Student: The target is a YkuD domain-containing protein from Pseudomonadota: MKKSLMFFSVLLMASTAIADSFWDHNGSTMRLQDYGNKRVFTYEYPSVKMQKAGVHQGDVLFNGFKKGDKYYGTARVFSKYCDDSLPYKVNGNVYSGPKVVLIGTRDSYSAGCIPNGRKVTDKLVFTYISSE

The starting minibinder is: MKILYETENETTILVDEDEGFEIMEELFDGKFKNGKYLYESDFDEETEEFTITYRKRTEEDEEEDEDYFN

Predicted starting complex, target first:
Amino acid sequence: MKKSLMFFSVLLMASTAIADSFWDHNGSTMRLQDYGNKRVFTYEYPSVKMQKAGVHQGDVLFNGFKKGDKYYGTARVFSKYCDDSLPYKVNGNVYSGPKVVLIGTRDSYSAGCIPNGRKVTDKLVFTYISSE
Amino acid sequence: MKILYETENETTILVDEDEGFEIMEELFDGKFKNGKYLYESDFDEETEEFTITYRKRTEEDEEEDEDYFN
Repeated sequence: MKKSLMFFSVLLMASTAIADSFWDHNGSTMRLQDYGNKRVFTYEYPSVKMQKAGVHQGDVLFNGFKKGDKYYGTARVFSKYCDDSLPYKVNGNVYSGPKVVLIGTRDSYSAGCIPNGRKVTDKLVFTYISSE
Repeated sequence: MKILYETENETTILVDEDEGFEIMEELFDGKFKNGKYLYESDFDEETEEFTITYRKRTEEDEEEDEDYFN
């Protein structure tokens, strides 16, 4: 019976319609885009602080992948002193709530977005709000 | 755990995925070897292992930049 194969194909196509979700991070509303194992956090509603740093809707905070409850990828910091985002590697976990916590070590910067030879470890917390 | 490289100031280890996350959490929380450490890590998707390099935090290291944030 070929109907079971068509049924699985239809279910798989319907199940690949991924709703984005929204998360709080430091007073910004973040959009999480989910494409298979790929994960991207973009600013949906940047906080006033982030807007003053030049961040707009659609700007990427994190891109990477999810494996089970683990996250791996690249996060960014922003500054009014330069237009470019400043990337660094992060990894993290999903926790109940749900909550995503990313941790990574980045350069510290002087004015003009110039690395100053020092390091900082950041912790990024994303708290679930809703899904579309 | 395998020590890949070790100097007076810096240690590089190879650990599996689960042990890597546990060690990095301890490094961040200040629980690792009863000290404050900075660390960097790299995850190999093929082997599913972390390479973690850690060193003791110096007085010059900062926990946060005022003008660089997300």

Tutor: All structures and binding effects here are predicted, not measured.

Student: What does the binder mutation Y39W do?

Tutor: Predicted affinity increases, making this the running best. The strand residue keeps its backbone hydrogen bond to target T105, and its larger ring now meets target I103, G104 and T121, probably burying more surface.

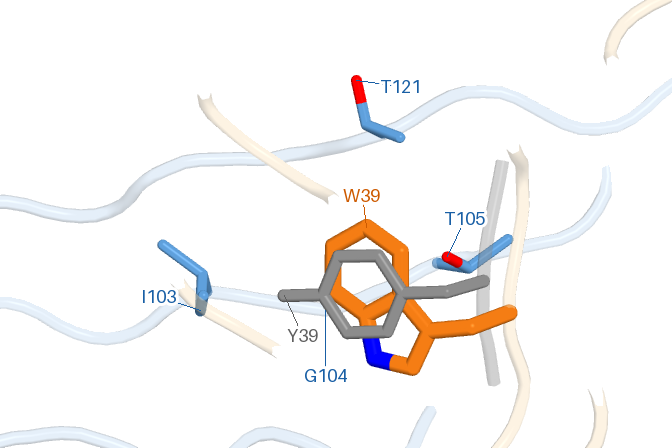
Y39W, with the old side chain gray, the new one orange, and target I103, G104, T105 and T121 blue. Only one of the repeated predictions is pictured each time, with dashes for its possible hydrogen bonds; a bond that most other predictions lack is treated as absent in the text.

Student: And F21N, in the binder's first helix?

Tutor: It is predicted to bind far worse. Phenylalanine lies against target K70, Y72, N91 and G92, whereas the smaller, polar asparagine reaches only K70. That lost packing is the likely cost.

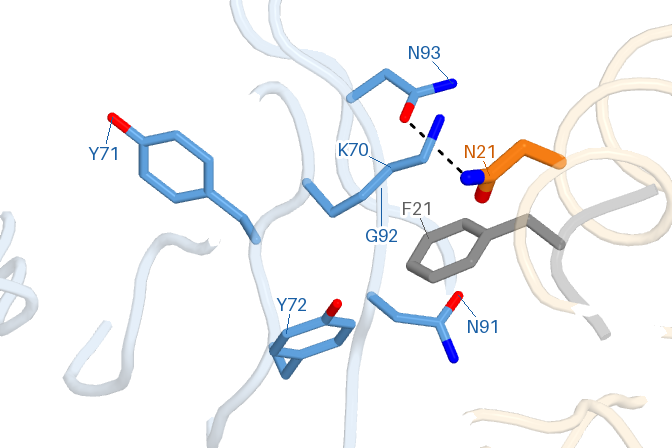
F21N beside target K70, Y72, N91 and G92.

Student: What about F28Y, further along that helix?

Tutor: It brings a predicted loss and is dropped. The ring keeps target T121 and K123 but leaves I103, as does binder W39. The added hydroxyl may sit poorly beside that nonpolar side chain.

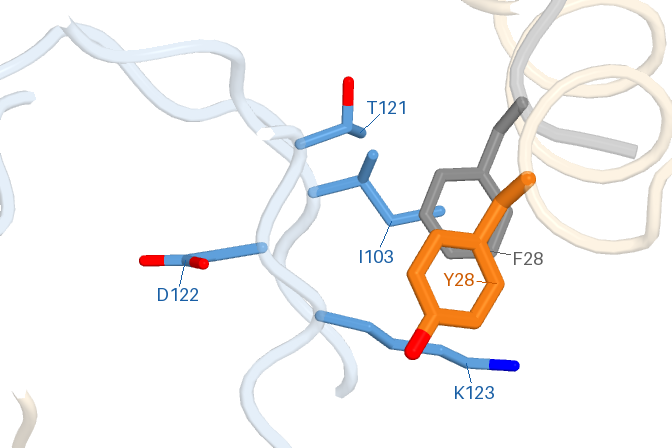
F28Y near target I103, T121 and K123.

Student: How do M24R and E40V fare together?

Tutor: They are predicted to stabilize the complex, and both are kept. In the helix, methionine simply rests on target N91, while arginine hydrogen-bonds to its side chain and to the backbones of target N91 and I103. On the strand, valine trades a salt bridge with target K119 for packing against T105 and K119. Either mutation could be responsible.

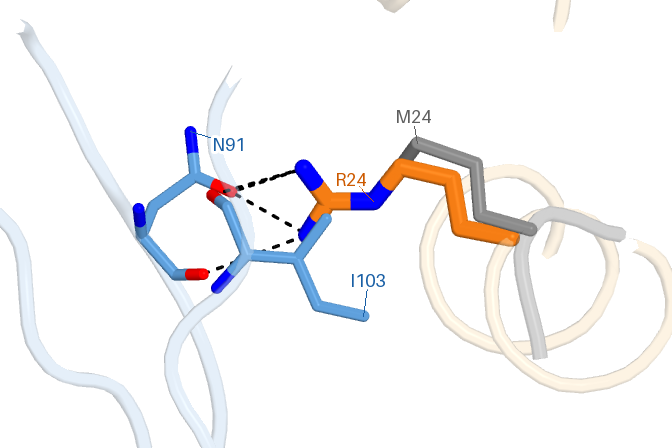
M24R with target N91 and I103, the old binder overlaid on the new pose.

Student: What happens with R24L and F69L?

Tutor: Predicted affinity decreases sharply, so neither stays. Binder L24 cannot make arginine's hydrogen bonds and only grazes target N91 and I103. In the binder's tail, L69 keeps target K49, M50 and F78 but loses A53. Both changes may contribute.

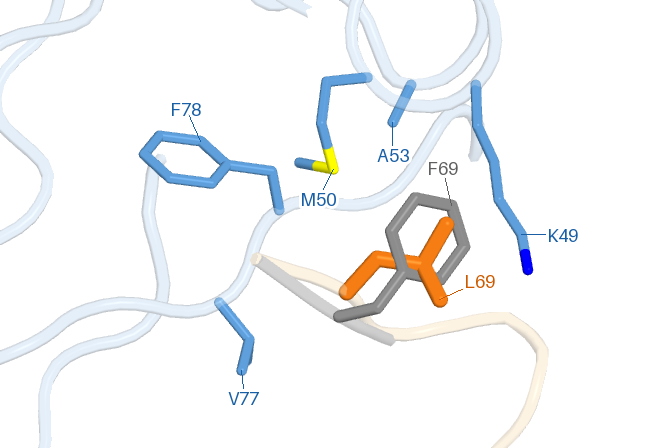
F69L among target K49, M50, A53 and F78.

Student: And F21S?

Tutor: This is predicted to destabilize the complex greatly. Serine makes no lasting contact where phenylalanine covers target K70, N91, G92 and N93, presumably because it is too short.

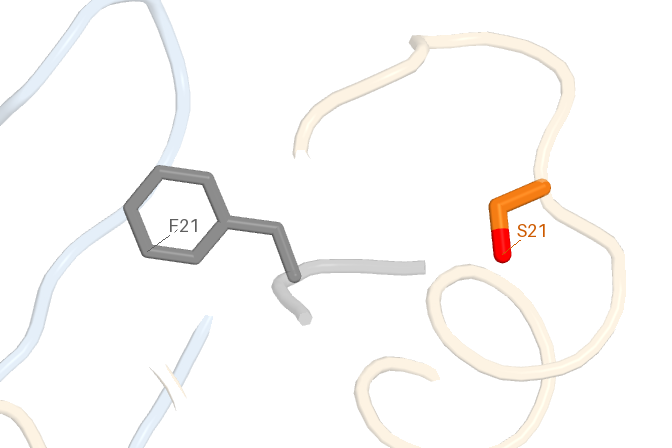
F21S, with the old binder overlaid on the new pose.

Student: What about R24K with D65A?

Tutor: The predicted loss is large, and with no reliable pose, the new contacts are unknown. Lysine keeps the charge but lacks arginine's branched array of hydrogen-bond donors. Alanine removes the tail carboxylate that pairs with target R106. Either might matter.

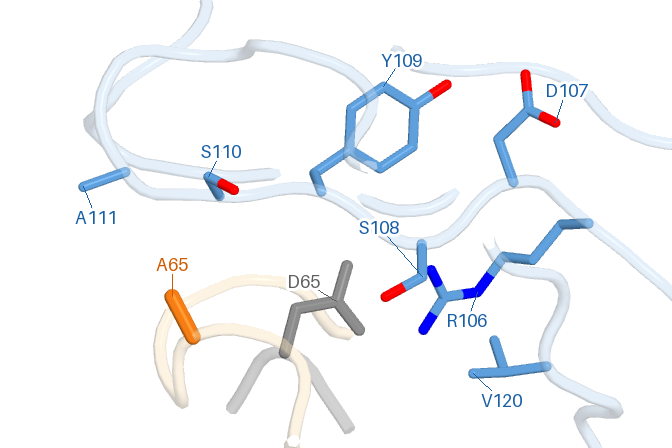
D65A near target R106, S108 and Y109.

Student: How does E25F do in the helix?

Tutor: It is predicted to bind much worse. Phenylalanine cannot form glutamate's salt bridge with target K123, but the pose is too uncertain to establish a cause.

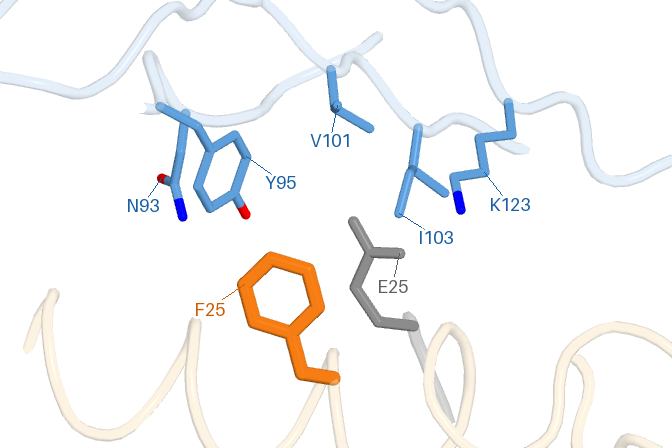
E25F near target Y95, V101 and K123.

Student: And E25W?

Tutor: Predicted affinity decreases, so binder E25 stays. Tryptophan hydrogen-bonds to target Y95 and lies against Y95 and V101, which apparently does not make up for removing a negative charge near target K123.

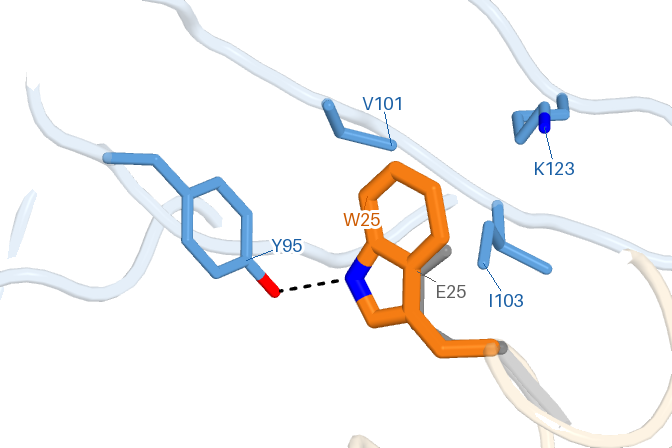
E25W beside target Y95, V101 and K123.

Student: What does Y68F do in the tail?

Tutor: Predicted affinity is essentially unchanged, and the running best stands. Hydrogen bonds to the backbones of target S110 and C113 disappear, but the ring still nestles among target S79, L86 and Y109. The ring seems to matter more than its hydroxyl.

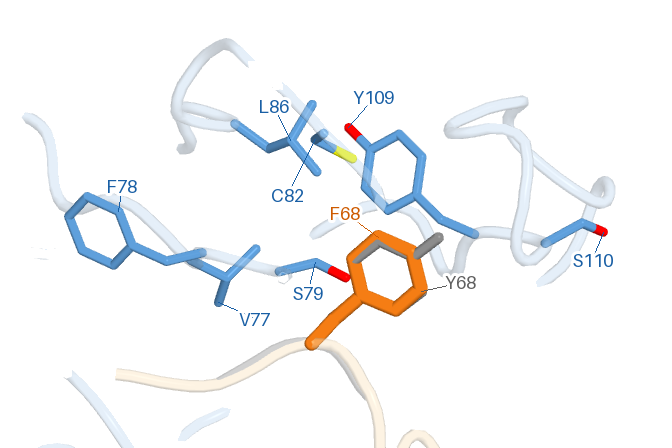
Y68F among target S79, L86, Y109 and S110.

Student: What about W39F?

Tutor: It gives a predicted gain and is carried forward. Both rings contact target T121, with the same backbone hydrogen bond, so local contacts don't explain it. Elsewhere, binder E25 shifts to target Y95 and binder D29 takes over the salt bridge to target K123, which may help.

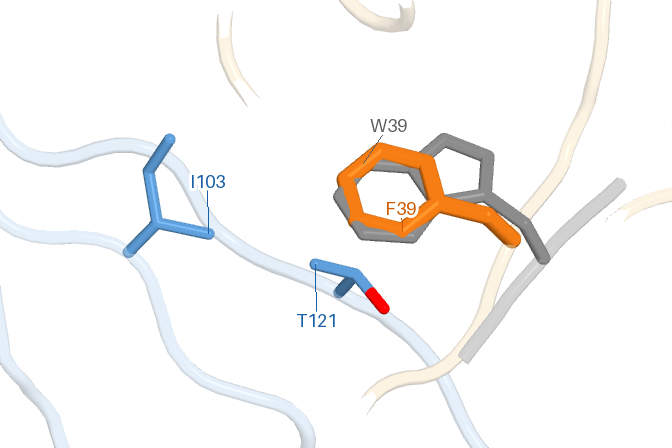
W39F beside target I103 and T121.

Student: What if F21N and F28Y now come together?

Tutor: The pair is predicted to bind better and becomes the running best. Binder N21 exchanges broad packing for a hydrogen bond and contact with target N93. Binder Y28 keeps target D122 and K123 but leaves T121 and I103, and binder E25 now reaches that isoleucine. Each mutation alone is a predicted loss in earlier rounds, so their effects seem to depend on each other or on the intervening changes.

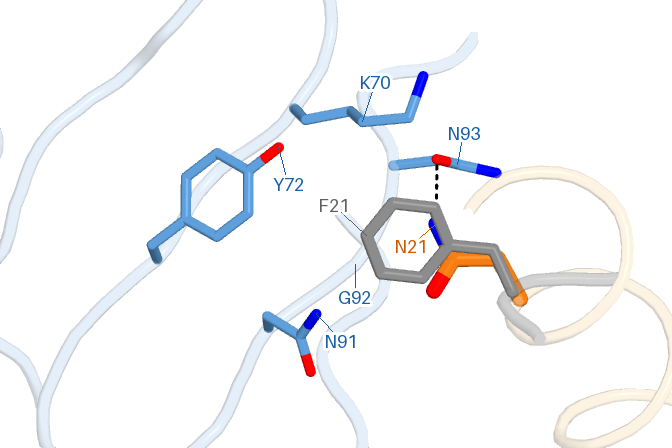
F21N near target K70, N91, G92 and N93.

Student: And E25P with D65S?

Tutor: They are predicted to destabilize the complex severely and are discarded. Binder P25 loses target Y95, V101 and I103, binder S65 loses target R106 and S108, and the pose shifts. Proline may distort the helix, while serine cannot replace a salt bridge. This round cannot separate the two.

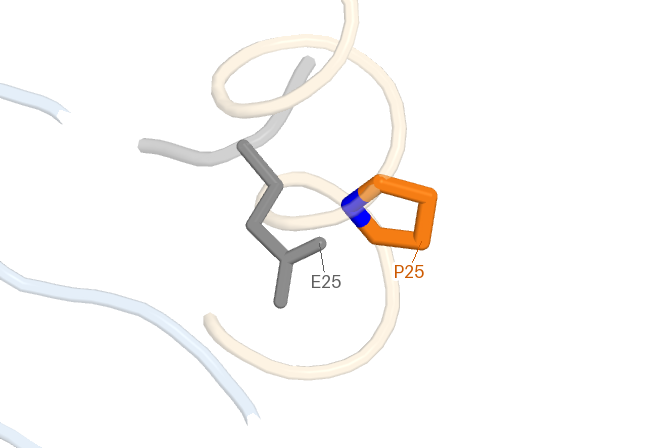
E25P, with the old binder superimposed on the new pose.

Student: How about E48Q and F50T, on the binder's fourth strand?

Tutor: Predicted binding holds about level, and neither is kept. Binder Q48 gives up the salt bridge to target K67, and binder T50 loses the contact with target N91, suggesting that these interactions contribute little.

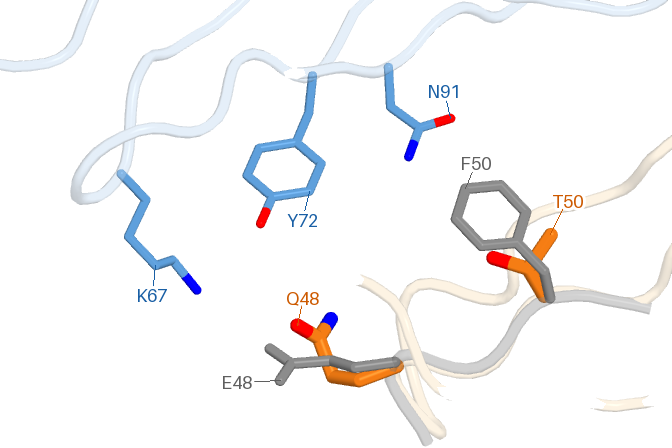
E48Q and F50T with target K67, Y72 and N91.

Student: What do N21F and S41A do?

Tutor: They bring a large predicted loss. Phenylalanine regains target K70, N91 and G92 but forfeits the hydrogen bond to N93. On the strand, alanine loses a backbone hydrogen bond to target T105. Since alanine has the same backbone groups, the strand may have shifted, but neither mutation can be blamed alone.

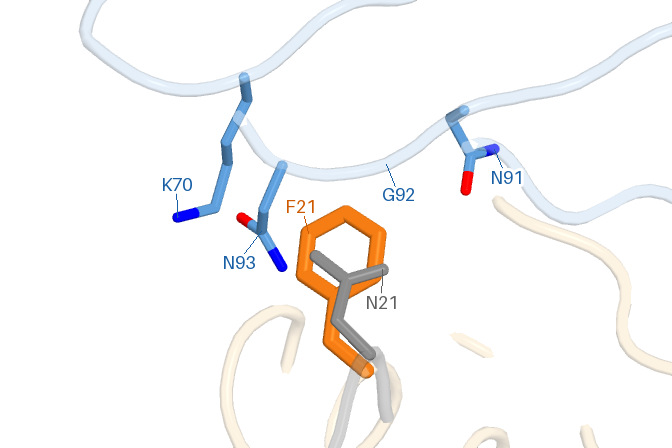
N21F beside target K70, N91, G92 and N93.

Student: And F43L?

Tutor: There is no clear predicted gain or loss, so binder F43 stays. Leucine on this strand loses target N91 but still meets Y72, so a smaller nonpolar group seems sufficient.

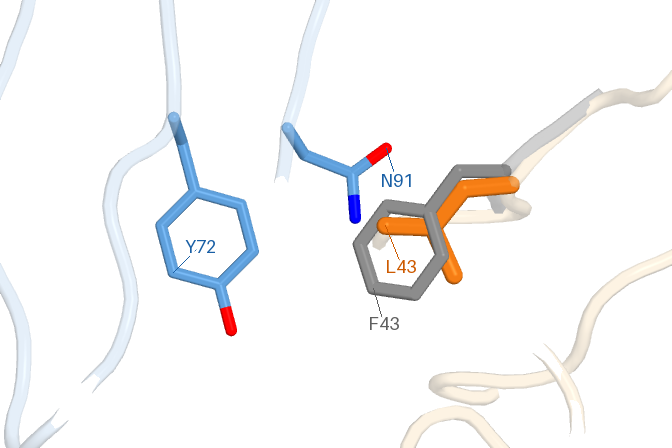
F43L near target Y72 and N91.

Student: What about E48W?

Tutor: It is predicted to bind about equally well and is not adopted. Contact with target Y72 replaces the salt bridge to K67, again suggesting that this charge pair is dispensable.

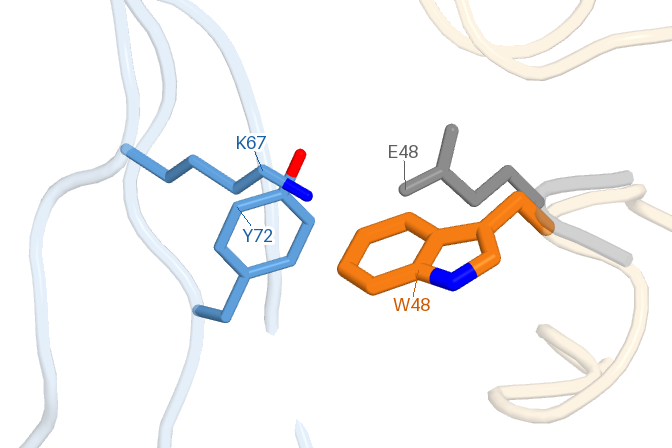
E48W with target K67 and Y72.

Student: How do R24M and Y68F fare?

Tutor: Predicted affinity decreases steeply. Methionine still touches target N91 and I103 but loses arginine's hydrogen bonds. Binder F68 stays in its pocket without the bonds to target S110 and C113. Because Y68F alone is neutral in an earlier design, R24M is the likelier cause.

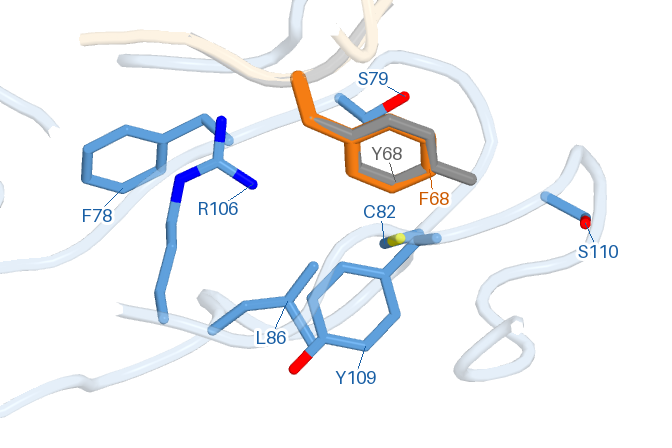
Y68F among target S79, L86, R106 and Y109.

Student: Which design is best overall?

Tutor: The one carrying F21N, M24R, F28Y, Y39F and E40V, which is predicted to bind far better than the start, with a confidently modelled interface: MKILYETENETTILVDEDEGNEIREELYDGKFKNGKYLFVSDFDEETEEFTITYRKRTEEDEEEDEDYFN

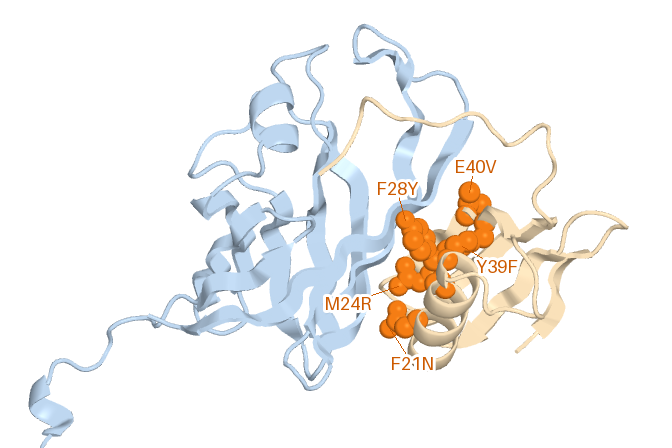
The final complex, with the target pale blue, the binder pale orange and the mutated side chains as orange spheres.

Student: What does this target want from a binder?

Tutor: In the binder's helix, the predictions favor arginine at 24, donating hydrogen bonds to target N91 and I103, although it is never mutated alone. They favor glutamate over aromatic rings at 25. Position 21 depends on context: phenylalanine is preferred early, but asparagine facing target N93 is favored later, alongside binder Y28.

On the binder's strand, they favor F39 against target T121, with V40 and S41 beside target T105. In the modelled tail, binder D65 pairs with target R106, rings at binder 68 and 69 supply packing, and the unmutated binder N70 hydrogen-bonds to target H25 and Y88. Binder positions 43, 48 and 50 look tolerant.

The predictions argue against serine at 21, and against the paired changes that replace binder R24, S41 or F69, remove the charge at 65 or put proline in the helix. They also suggest retesting a rejected mutation once its neighbors have changed.